Side-chain changes in a minibinder against a Pirellulaceae phosphatase-domain protein

Target sequence: MLPYVLYVSVVWHVVRLLSREPKANALNDELVLSRRLLEHELPEGIASVVDLTCEFTEPKDRWSLQSYLCHPMLDGTGSTSNEIRELADEIIKMPKPVLIHCAQGHGRTGLVAAAVLIVSGEAKTAADAIAMIQAVRPGVELNKAQRLILEQI

Starting binder sequence: NHHHGDDDEERERKARVLKLLNEFMQEYYAAFQNGDTKKQIEVFNRFVEKLAKILKGDEKTFRKVINIVLKFMKALQ

Co-folded model of the target and the binder:
């Protein structure tokens, strides 16, 4: 059996090298969305990071941040709407700007960022929140389970 | 709507590299587990040849992917 951690690391680096997608996009003055970042890639002025990965081992103090939140999520699998609402409430309270990332900055990042927009009142519906996110990071796509979670928030 | 031919070509090229990479890693690891050094070399050389064709004209990216693959091979040792 190919070692999972080695496999995931190799694939992630190759995808990173092949992608024309920016590593990070500002959603608004308060939120930045990104893929997993290398140590030197953190944008200037980021106060808080929300790390949604479960497939990587990261040093907890790799950056000097005011706040760091690790909320591991399995890629492509659903959390509950209550879990995501509570996470969004926590993110809203973090020092701004907040950078939210997963491995690629697409599904998990999109789900959580959309939840923040809905809970904060900046978006009225799941569809509106997703559209706002896709306007700045077009590669963001939520699967059916993730869309259902947003609709229940 | 961000529909460009470059976007479709980029997606296709990425898919081809990832498929090749997955095939390489599985074949190389199997050869490594069997202690088959000759097969390890053959699998690596085939990967290099096919990767060069996919990334024709992009030597910088080719070298970076090869470096990642070499680190993978070393990490198995």
């Amino acid at each position: 059996m190919l070692p999972y951690v080695l496999y995931v690391s190799v694939v992630w680096h190759v995808v990173r090298l092949l992608s024309r997608e920016p590593k990070a996009n500002a959603l608004n003055d308060e939120l930045v969305l990104s893929r997993r970042l290398l140590e030197h890639e953190l944008p200037e002025g980021i106060a808080s990071v929300v790390d949604l990965t479960c497939e990587f081992t990261e040093p907890k103090d790799r950056w000097s941040l005011q706040s760091y939140l690790c909320h591991p999520m399995l890629d492509g699998t659903g959390s509950t709407s209550n879990e995501i609402r509570e996470l969004a409430d926590e993110i809203i309270k973090m020092p701004k700007p907040v950078l939210i990332h997963c491995a690629q900055g697409h599904g998990r990042t999109g789900l959580v960022a959309a939840a923040v927009l809905i809970v904060s009142g900046e978006a009225k519906t799941a569809a509106d929140a997703i559209a706002m996110i896709q306007a700045v990071r077009p590669g963001v796509e939520l699967n059916k389970a993730q869309r259902l979670i947003l609709e229940q928030i | 709507n961000h529909h460009h031919g470059d976007d479709d070509e980029e997606r296709e090229r990425k898919a081809r590299v990832l498929k090749l990479l997955n095939e390489f890693m599985q074949e190389y690891y199997a050869a490594f587990q069997n202690g088959d050094t000759k097969k390890q070399i053959e699998v690596f050389n085939r990967f290099v040849e096919k990767l060069a064709k996919i990334l024709k004209g992009d030597e910088k990216t080719f070298r970076k992917v090869i470096n990642i693959v070499l680190k993978f091979m070393k990490a198995l040792q």

The target is a tyrosine-specific protein phosphatase domain-containing protein from Pirellulaceae, and the sequence shown may be one domain of it. The site lies at its N-terminus, where a loop bearing Met1, Leu2 and Pro3 leads into a largely nonpolar helical surface formed by Leu6, Tyr7, Val10, Val11, His13, Val14, Val15, Leu17 and Leu18. Arg20 sits in the loop beyond. The 77-residue binder meets this site with its first and third helices.

All structures and binding effects described here are computed, not measured. Each variant is made from the running best, initially the starting design, and is compared with it.

Variant 1. Two changes are made in the binder's first helix: leucine 21 to methionine and methionine 25 to leucine. Leu21 rests against the target's Val10 and Val14, and Met25 against its Tyr7 and Val10. Predicted binding is weaker, and the running best stands. The variant cannot be placed reliably on the target, so its contacts are unknown. Both positions remain hydrophobic, which suggests that shape matters around the target's Val10, since branched leucine and flexible methionine fill space differently.

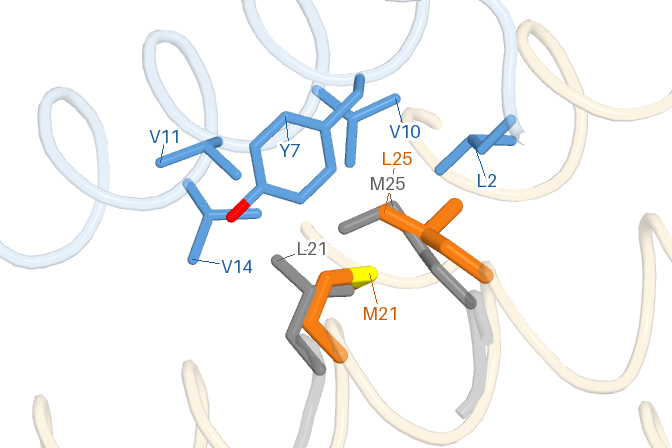
Binder changes leucine 21 to methionine and methionine 25 to leucine near target Tyr7, Val10 and Val14, with old side chains in gray, new ones in orange and target residues in blue. The close-ups each come from a single predicted structure, whose polar contacts are dashed; the discussion ignores those that don't recur across predictions.

Variant 2. The binder's leucine 21 goes to asparagine and, in the third helix, phenylalanine 72 to isoleucine. Leu21 covers the target's Val10 and Val14, while Phe72 lies on its Leu2, Leu6 and Val10. Predicted affinity is much lower, and both changes are dropped. No dependable binding geometry emerges. Asparagine would bring an amide against valines that offer no side-chain hydrogen bonds, and isoleucine has less reach than the aromatic ring. Either could account for the loss.

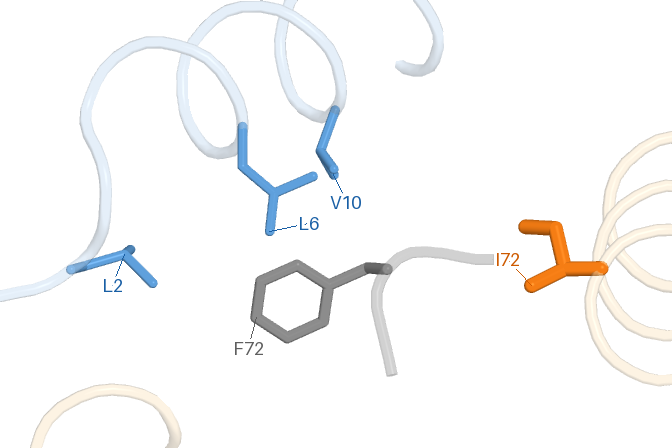
Binder phenylalanine 72 to isoleucine, overlaid on the earlier design's pose, with target Leu2, Leu6 and Val10.

Variant 3. In the binder's first helix, asparagine 22 changes to leucine and glutamine 33 to leucine. Asn22 hydrogen-bonds to the target's Tyr7, and Gln33 only grazes its Met1. The predicted effect is strongly negative, so neither change is kept. The position of the binder becomes uncertain. Leucine cannot hydrogen-bond to a tyrosine hydroxyl, making position 22 the likelier cause, although the change at 33 is not tested separately.

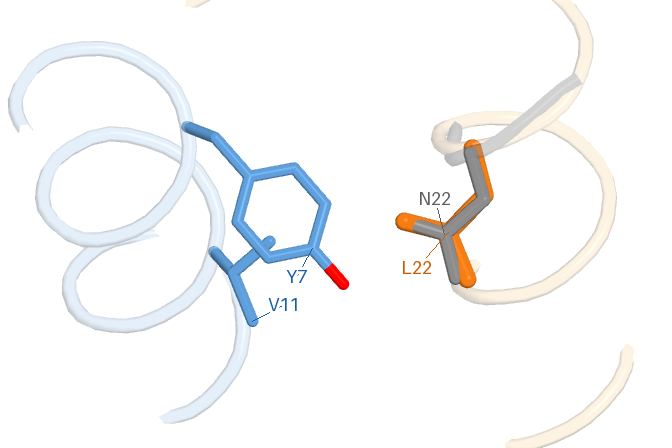
Binder asparagine 22 to leucine, with target Tyr7 and Val11.

Variant 4. This variant takes glutamate 10 to leucine and tyrosine 29 to phenylalanine, both in the binder's first helix. Glu10 lies against the target's Arg20 and forms a salt bridge with it. Tyr29 touches the target's Met1, Leu2 and Pro3 and hydrogen-bonds to the Met1 backbone. The pair is predicted to be roughly neutral, and the running best stays. Leu10 still touches Arg20 and Phe29 keeps the ring's contacts, but both polar bonds are gone. Unless the changes offset each other, packing seems to matter more here than those bonds.

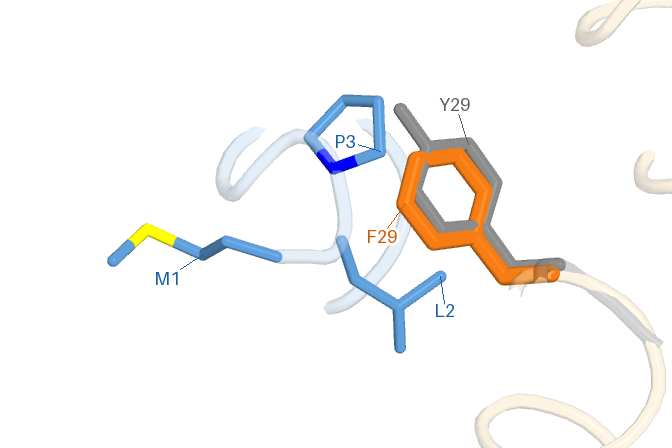
Binder tyrosine 29 to phenylalanine, with target Met1, Leu2 and Pro3.

Variant 5. Methionine 25 to leucine is combined with tyrosine 29 to glycine. The binder's Met25 contacts the target's Tyr7 and Val10, and its Tyr29 covers the loop from Met1 to Pro3. Computed binding goes down sharply, and the variant is set aside. The modelled complex is too uncertain to assign contacts. Glycine removes the ring that variant 4 preserved and tends to destabilize helices, both plausible costs. Leu25, also present in variant 1, may contribute.

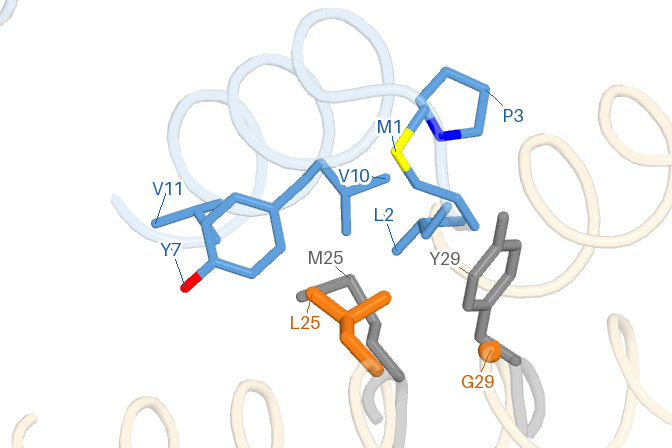
Binder methionine 25 to leucine and tyrosine 29 to glycine, with target Met1, Leu2, Pro3, Tyr7 and Val10.

Variant 6. The changes are glutamate 10 to histidine and glutamate 27 to glutamine, in the binder's first helix. Glu10 is salt-bridged to the target's Arg20, whereas Glu27 has no persistent target contact. Predicted affinity is higher, and this variant becomes the running best. His10 lies against Arg20 and hydrogen-bonds both to it and to the backbone of the target's Leu18, while Gln27 stays off the interface. Histidine can donate and accept hydrogen bonds, which may suit the end of the target helix better than a carboxylate does. An effect of removing the charge at 27 cannot be excluded.

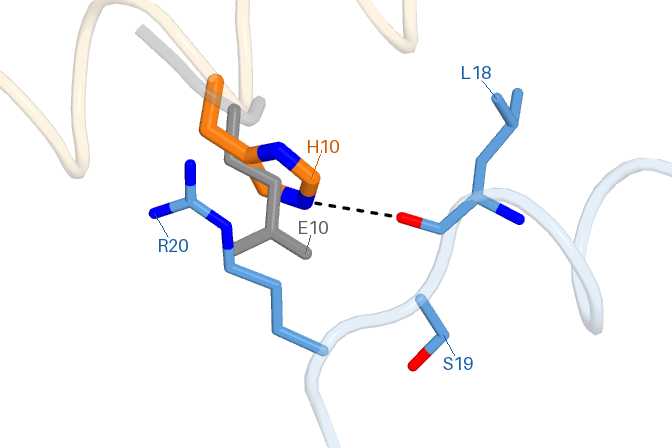
Binder glutamate 10 to histidine, with target Leu18, Ser19 and Arg20.

Variant 7. The binder's leucine 18 changes to arginine and asparagine 22 to aspartate. Both are in the first helix, where Leu18 touches the target's Val15 and Asn22 hydrogen-bonds to its Tyr7. These changes are predicted to be strongly deleterious and are not carried forward. The binder no longer takes up a well-defined position. Aspartate could still accept a hydrogen bond from tyrosine, so the more probable difficulty is the charge of arginine against a nonpolar patch.

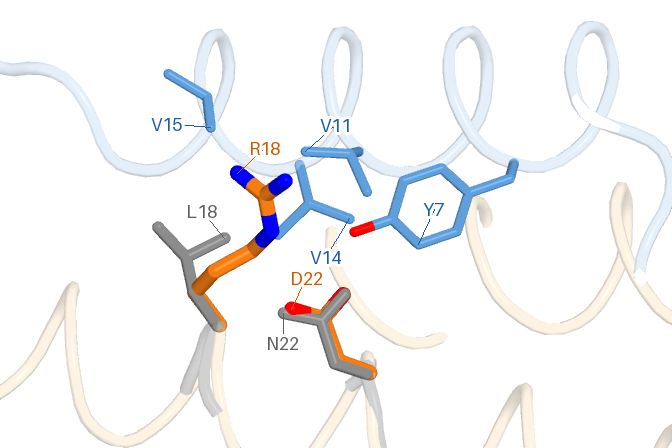
Binder leucine 18 to arginine and asparagine 22 to aspartate, overlaid on the earlier design's pose, with target Tyr7, Val11, Val14 and Val15.

Variant 8. Glutamine 26 goes to histidine in the binder's first helix, and lysine 64 to glycine in its third. Gln26 makes no lasting contact with the target, and Lys64 leans on the target's Leu17. Predicted binding is stronger, making this the new running best. His26 reaches the target's Leu2 and Tyr7, Gly64 only brushes Leu17, and the binder's Val65 now meets the target's Val14. The ring probably extends the interface, and losing the lysine may let the third helix settle closer. The two contributions cannot be separated.

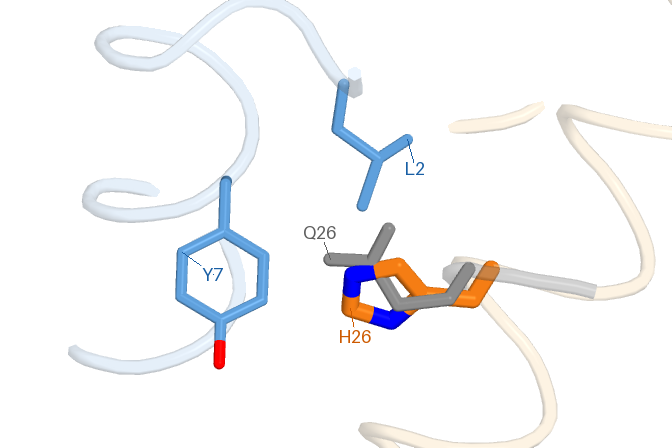
Binder glutamine 26 to histidine, with target Leu2 and Tyr7.

Variant 9. Two aromatic binder residues change: tyrosine 29 to lysine and phenylalanine 72 to tyrosine. Tyr29 sits on the target's Met1, Leu2 and Pro3, and Phe72 on its Leu2, Leu6 and Val10. Predicted affinity is far lower, leaving the running best in place. No trustworthy arrangement of the complex is found. Lysine replaces a flat ring with a flexible charged chain, and the added hydroxyl at 72 would face aliphatic side chains. Both may disturb packing around the target's Leu2.

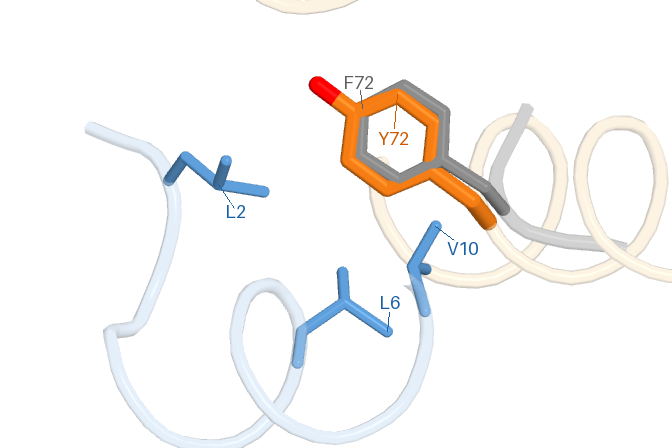
Binder phenylalanine 72 to tyrosine, with target Leu2, Leu6 and Val10.

Variant 10. In the binder's first helix, aspartate 6 changes to tryptophan and valine 17 to glutamate. In the running best, Asp6 forms a salt bridge with the target's Arg20, and Val17 touches the target's Leu18. Computed binding goes down steeply, and both changes are discarded. Where this variant would sit is unclear. It gives up an ion pair and puts a carboxylate beside a leucine, either of which could be costly.

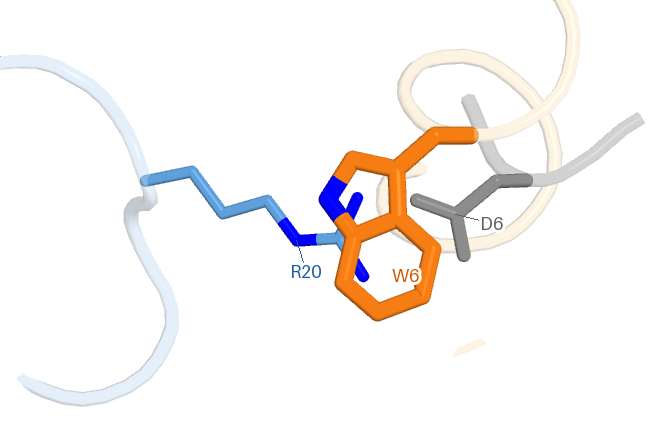
Binder aspartate 6 to tryptophan, overlaid on the earlier design's pose, with target Arg20.

Variant 11. Aspartate 7 to proline is paired with leucine 21 to phenylalanine. The binder's Asp7 has only marginal contact with the target's Arg20, while its Leu21 now spans the target's Val10, Val11 and Val14. The predicted effect is large and negative, and the running best is unchanged. Phe21 touches the same valines, and Pro7 makes no stable contact. Elsewhere, the binder's Asp6 loses its salt bridge to Arg20 and its Val65 loses the target's Val14. The larger ring may push the third helix away, or proline may distort the start of the first.

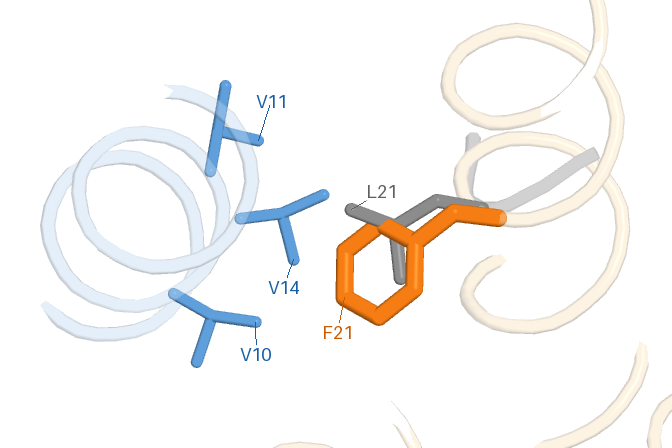
Binder leucine 21 to phenylalanine, with target Val10, Val11 and Val14.

Variant 12. The binder's leucine 21 goes to tryptophan and valine 65 to isoleucine. Leu21 contacts the target's Val10, Val11 and Val14, and Val65 reaches Val14 from the third helix. Predicted binding is much weaker, so neither is retained. The binding mode is unresolved. Both changes add bulk around the same target valine, so crowding is a reasonable inference.

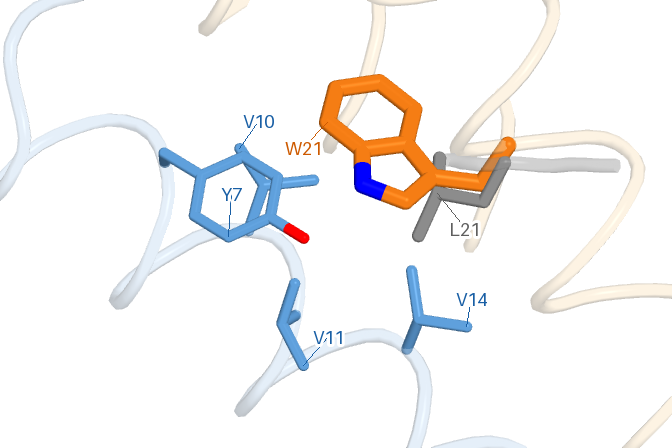
Binder leucine 21 to tryptophan, with target Tyr7, Val10, Val11 and Val14.

Variant 13. Two binder positions return to their starting residues: histidine 10 to glutamate and glycine 64 to lysine. His10 hydrogen-bonds to the target's Arg20 and Leu18 backbone, and Gly64 skims its Leu17. The reversal is predicted to be deleterious and is not adopted. Glu10 regains its salt bridge to Arg20, and Lys64 its contact with Leu17. However, the His10 hydrogen bonds disappear, and the binder's Asp6, Leu18 and Val65 lose their contacts with the target's Arg20, Leu18 and Val14, respectively. Since Gln27 and His26 remain, at least one of His10 and Gly64 appears to be useful in itself.

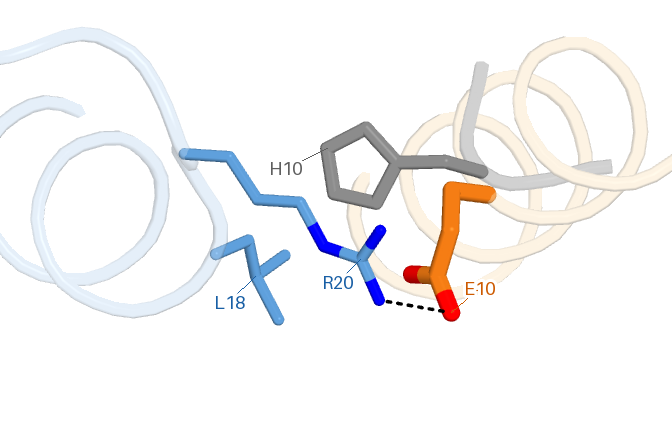
Binder histidine 10 to glutamate, with target Leu18 and Arg20.

Variant 14. Both changes fall in the binder's third helix: isoleucine 68 to arginine and phenylalanine 72 to tyrosine. Ile68 lies against the target's Val10, His13, Val14 and Leu17, and Phe72 against its Leu2, Leu6 and Val10. Computed binding goes down by a wide margin, and the running best holds. The model gives no reliable placement. A long charged side chain and a hydroxyl both seem ill suited to this mostly nonpolar face. As in variant 9, the effect of Tyr72 alone is unknown.

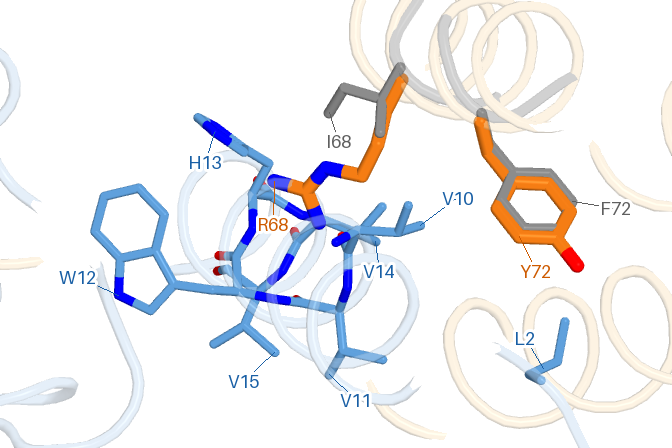
Binder isoleucine 68 to arginine and phenylalanine 72 to tyrosine, overlaid on the earlier design's pose, with target residues including Leu2, Val10, His13 and Val14.

Variant 15. Leucine 18 changes to alanine and glycine 64 to asparagine. The binder's Leu18 rests on the target's Val15 and Leu18, and Gly64 sits at the edge of the target's Leu17. Predicted affinity is markedly lower, and the pair is dropped. Ala18 makes no consistent target contact, Asn64 lies against Leu17, and the salt bridge from the binder's Asp6 to Arg20 is lost. Alanine is probably too short to cover the patch. Together with variant 7, this suggests that position 18 needs both size and hydrophobicity, though each test includes a second change.

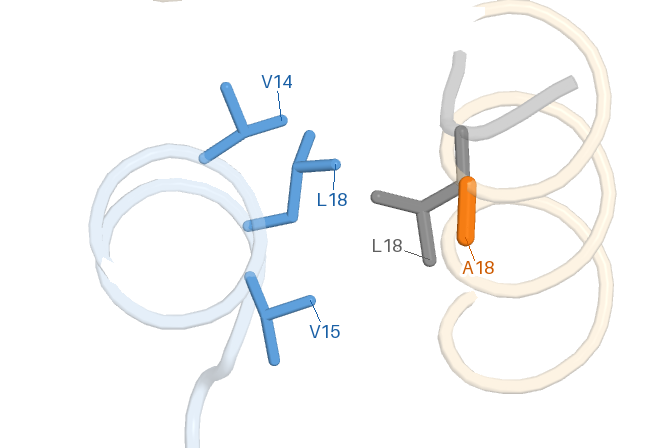
Binder leucine 18 to alanine, with target Val14, Val15 and Leu18.

Variant 16. The binder's asparagine 22 goes to aspartate and isoleucine 68 to valine. Asn22 hydrogen-bonds to the target's Tyr7, and Ile68 touches its Val10, His13, Val14 and Leu17. The combination is predicted to be beneficial and becomes the running best. Asp22 keeps the hydrogen bond, while Val68 retains Val10 and His13 but gives up Val14 and Leu17. The contacts alone do not explain the gain. A carboxylate may be a better acceptor for the tyrosine hydroxyl, or valine may fit more easily. Asp22 is tolerated here, which points to Arg18 as the main liability in variant 7.

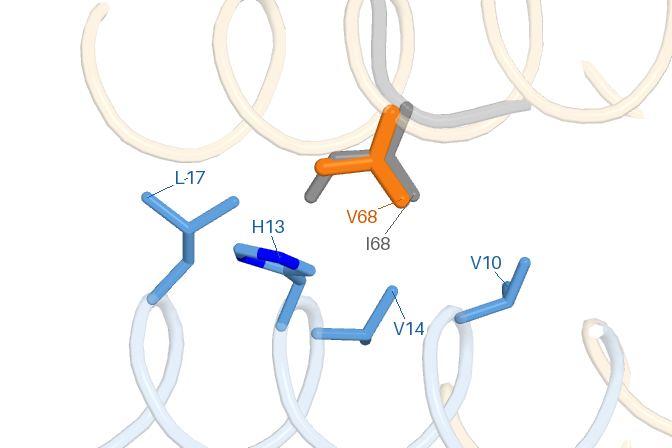
Binder isoleucine 68 to valine, with target Val10, His13, Val14 and Leu17.

Variant 16 is the best design overall. It differs from the start at His10, Asp22, His26, Gln27, Gly64 and Val68. Its interface is modelled with confidence, and its predicted binding is much stronger than that of the starting design.

Final binder sequence: NHHHGDDDEHRERKARVLKLLDEFMHQYYAAFQNGDTKKQIEVFNRFVEKLAKILKGDEKTFRGVINVVLKFMKALQ

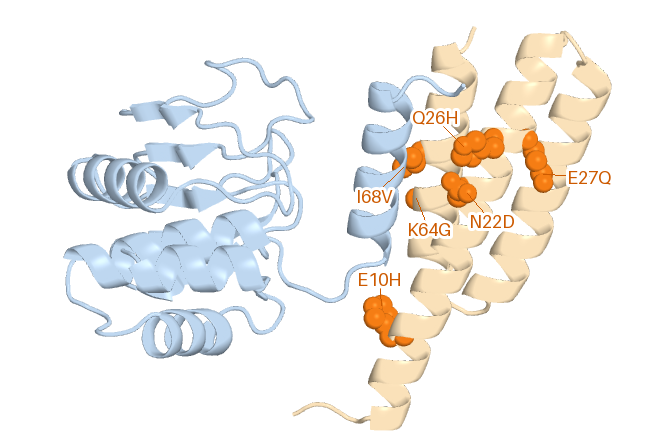
The final complex, with the target in pale blue, the binder in pale orange and side chains that differ from the start as orange spheres.

The predictions favor a closely fitted hydrophobic core with polar contacts at its edges, although paired changes leave individual preferences as inferences. In the binder's first helix, Val17, Leu18, Leu21 and Met25 cover the target helix from Tyr7 to Leu18. In the third, Val65, Val68, Phe72, Ala75 and Leu76 cover the stretch from Leu6 to Val14. Leucine is favored at 18 and 21, methionine at 25, a compact aliphatic residue at 68 and phenylalanine at 72. The target's N-terminal loop suits an aromatic ring at binder position 29, with or without a hydroxyl.

At the edges, the favored design offers the target's Tyr7 a hydrogen-bond acceptor at 22 and a histidine ring at 26. It meets Arg20 with Asp6 and His10, and leaves room beside Leu17 with Gly64. The predictions argue against charged or polar groups in the core, larger rings at 21, and cutting back the side chains at 18 and 29.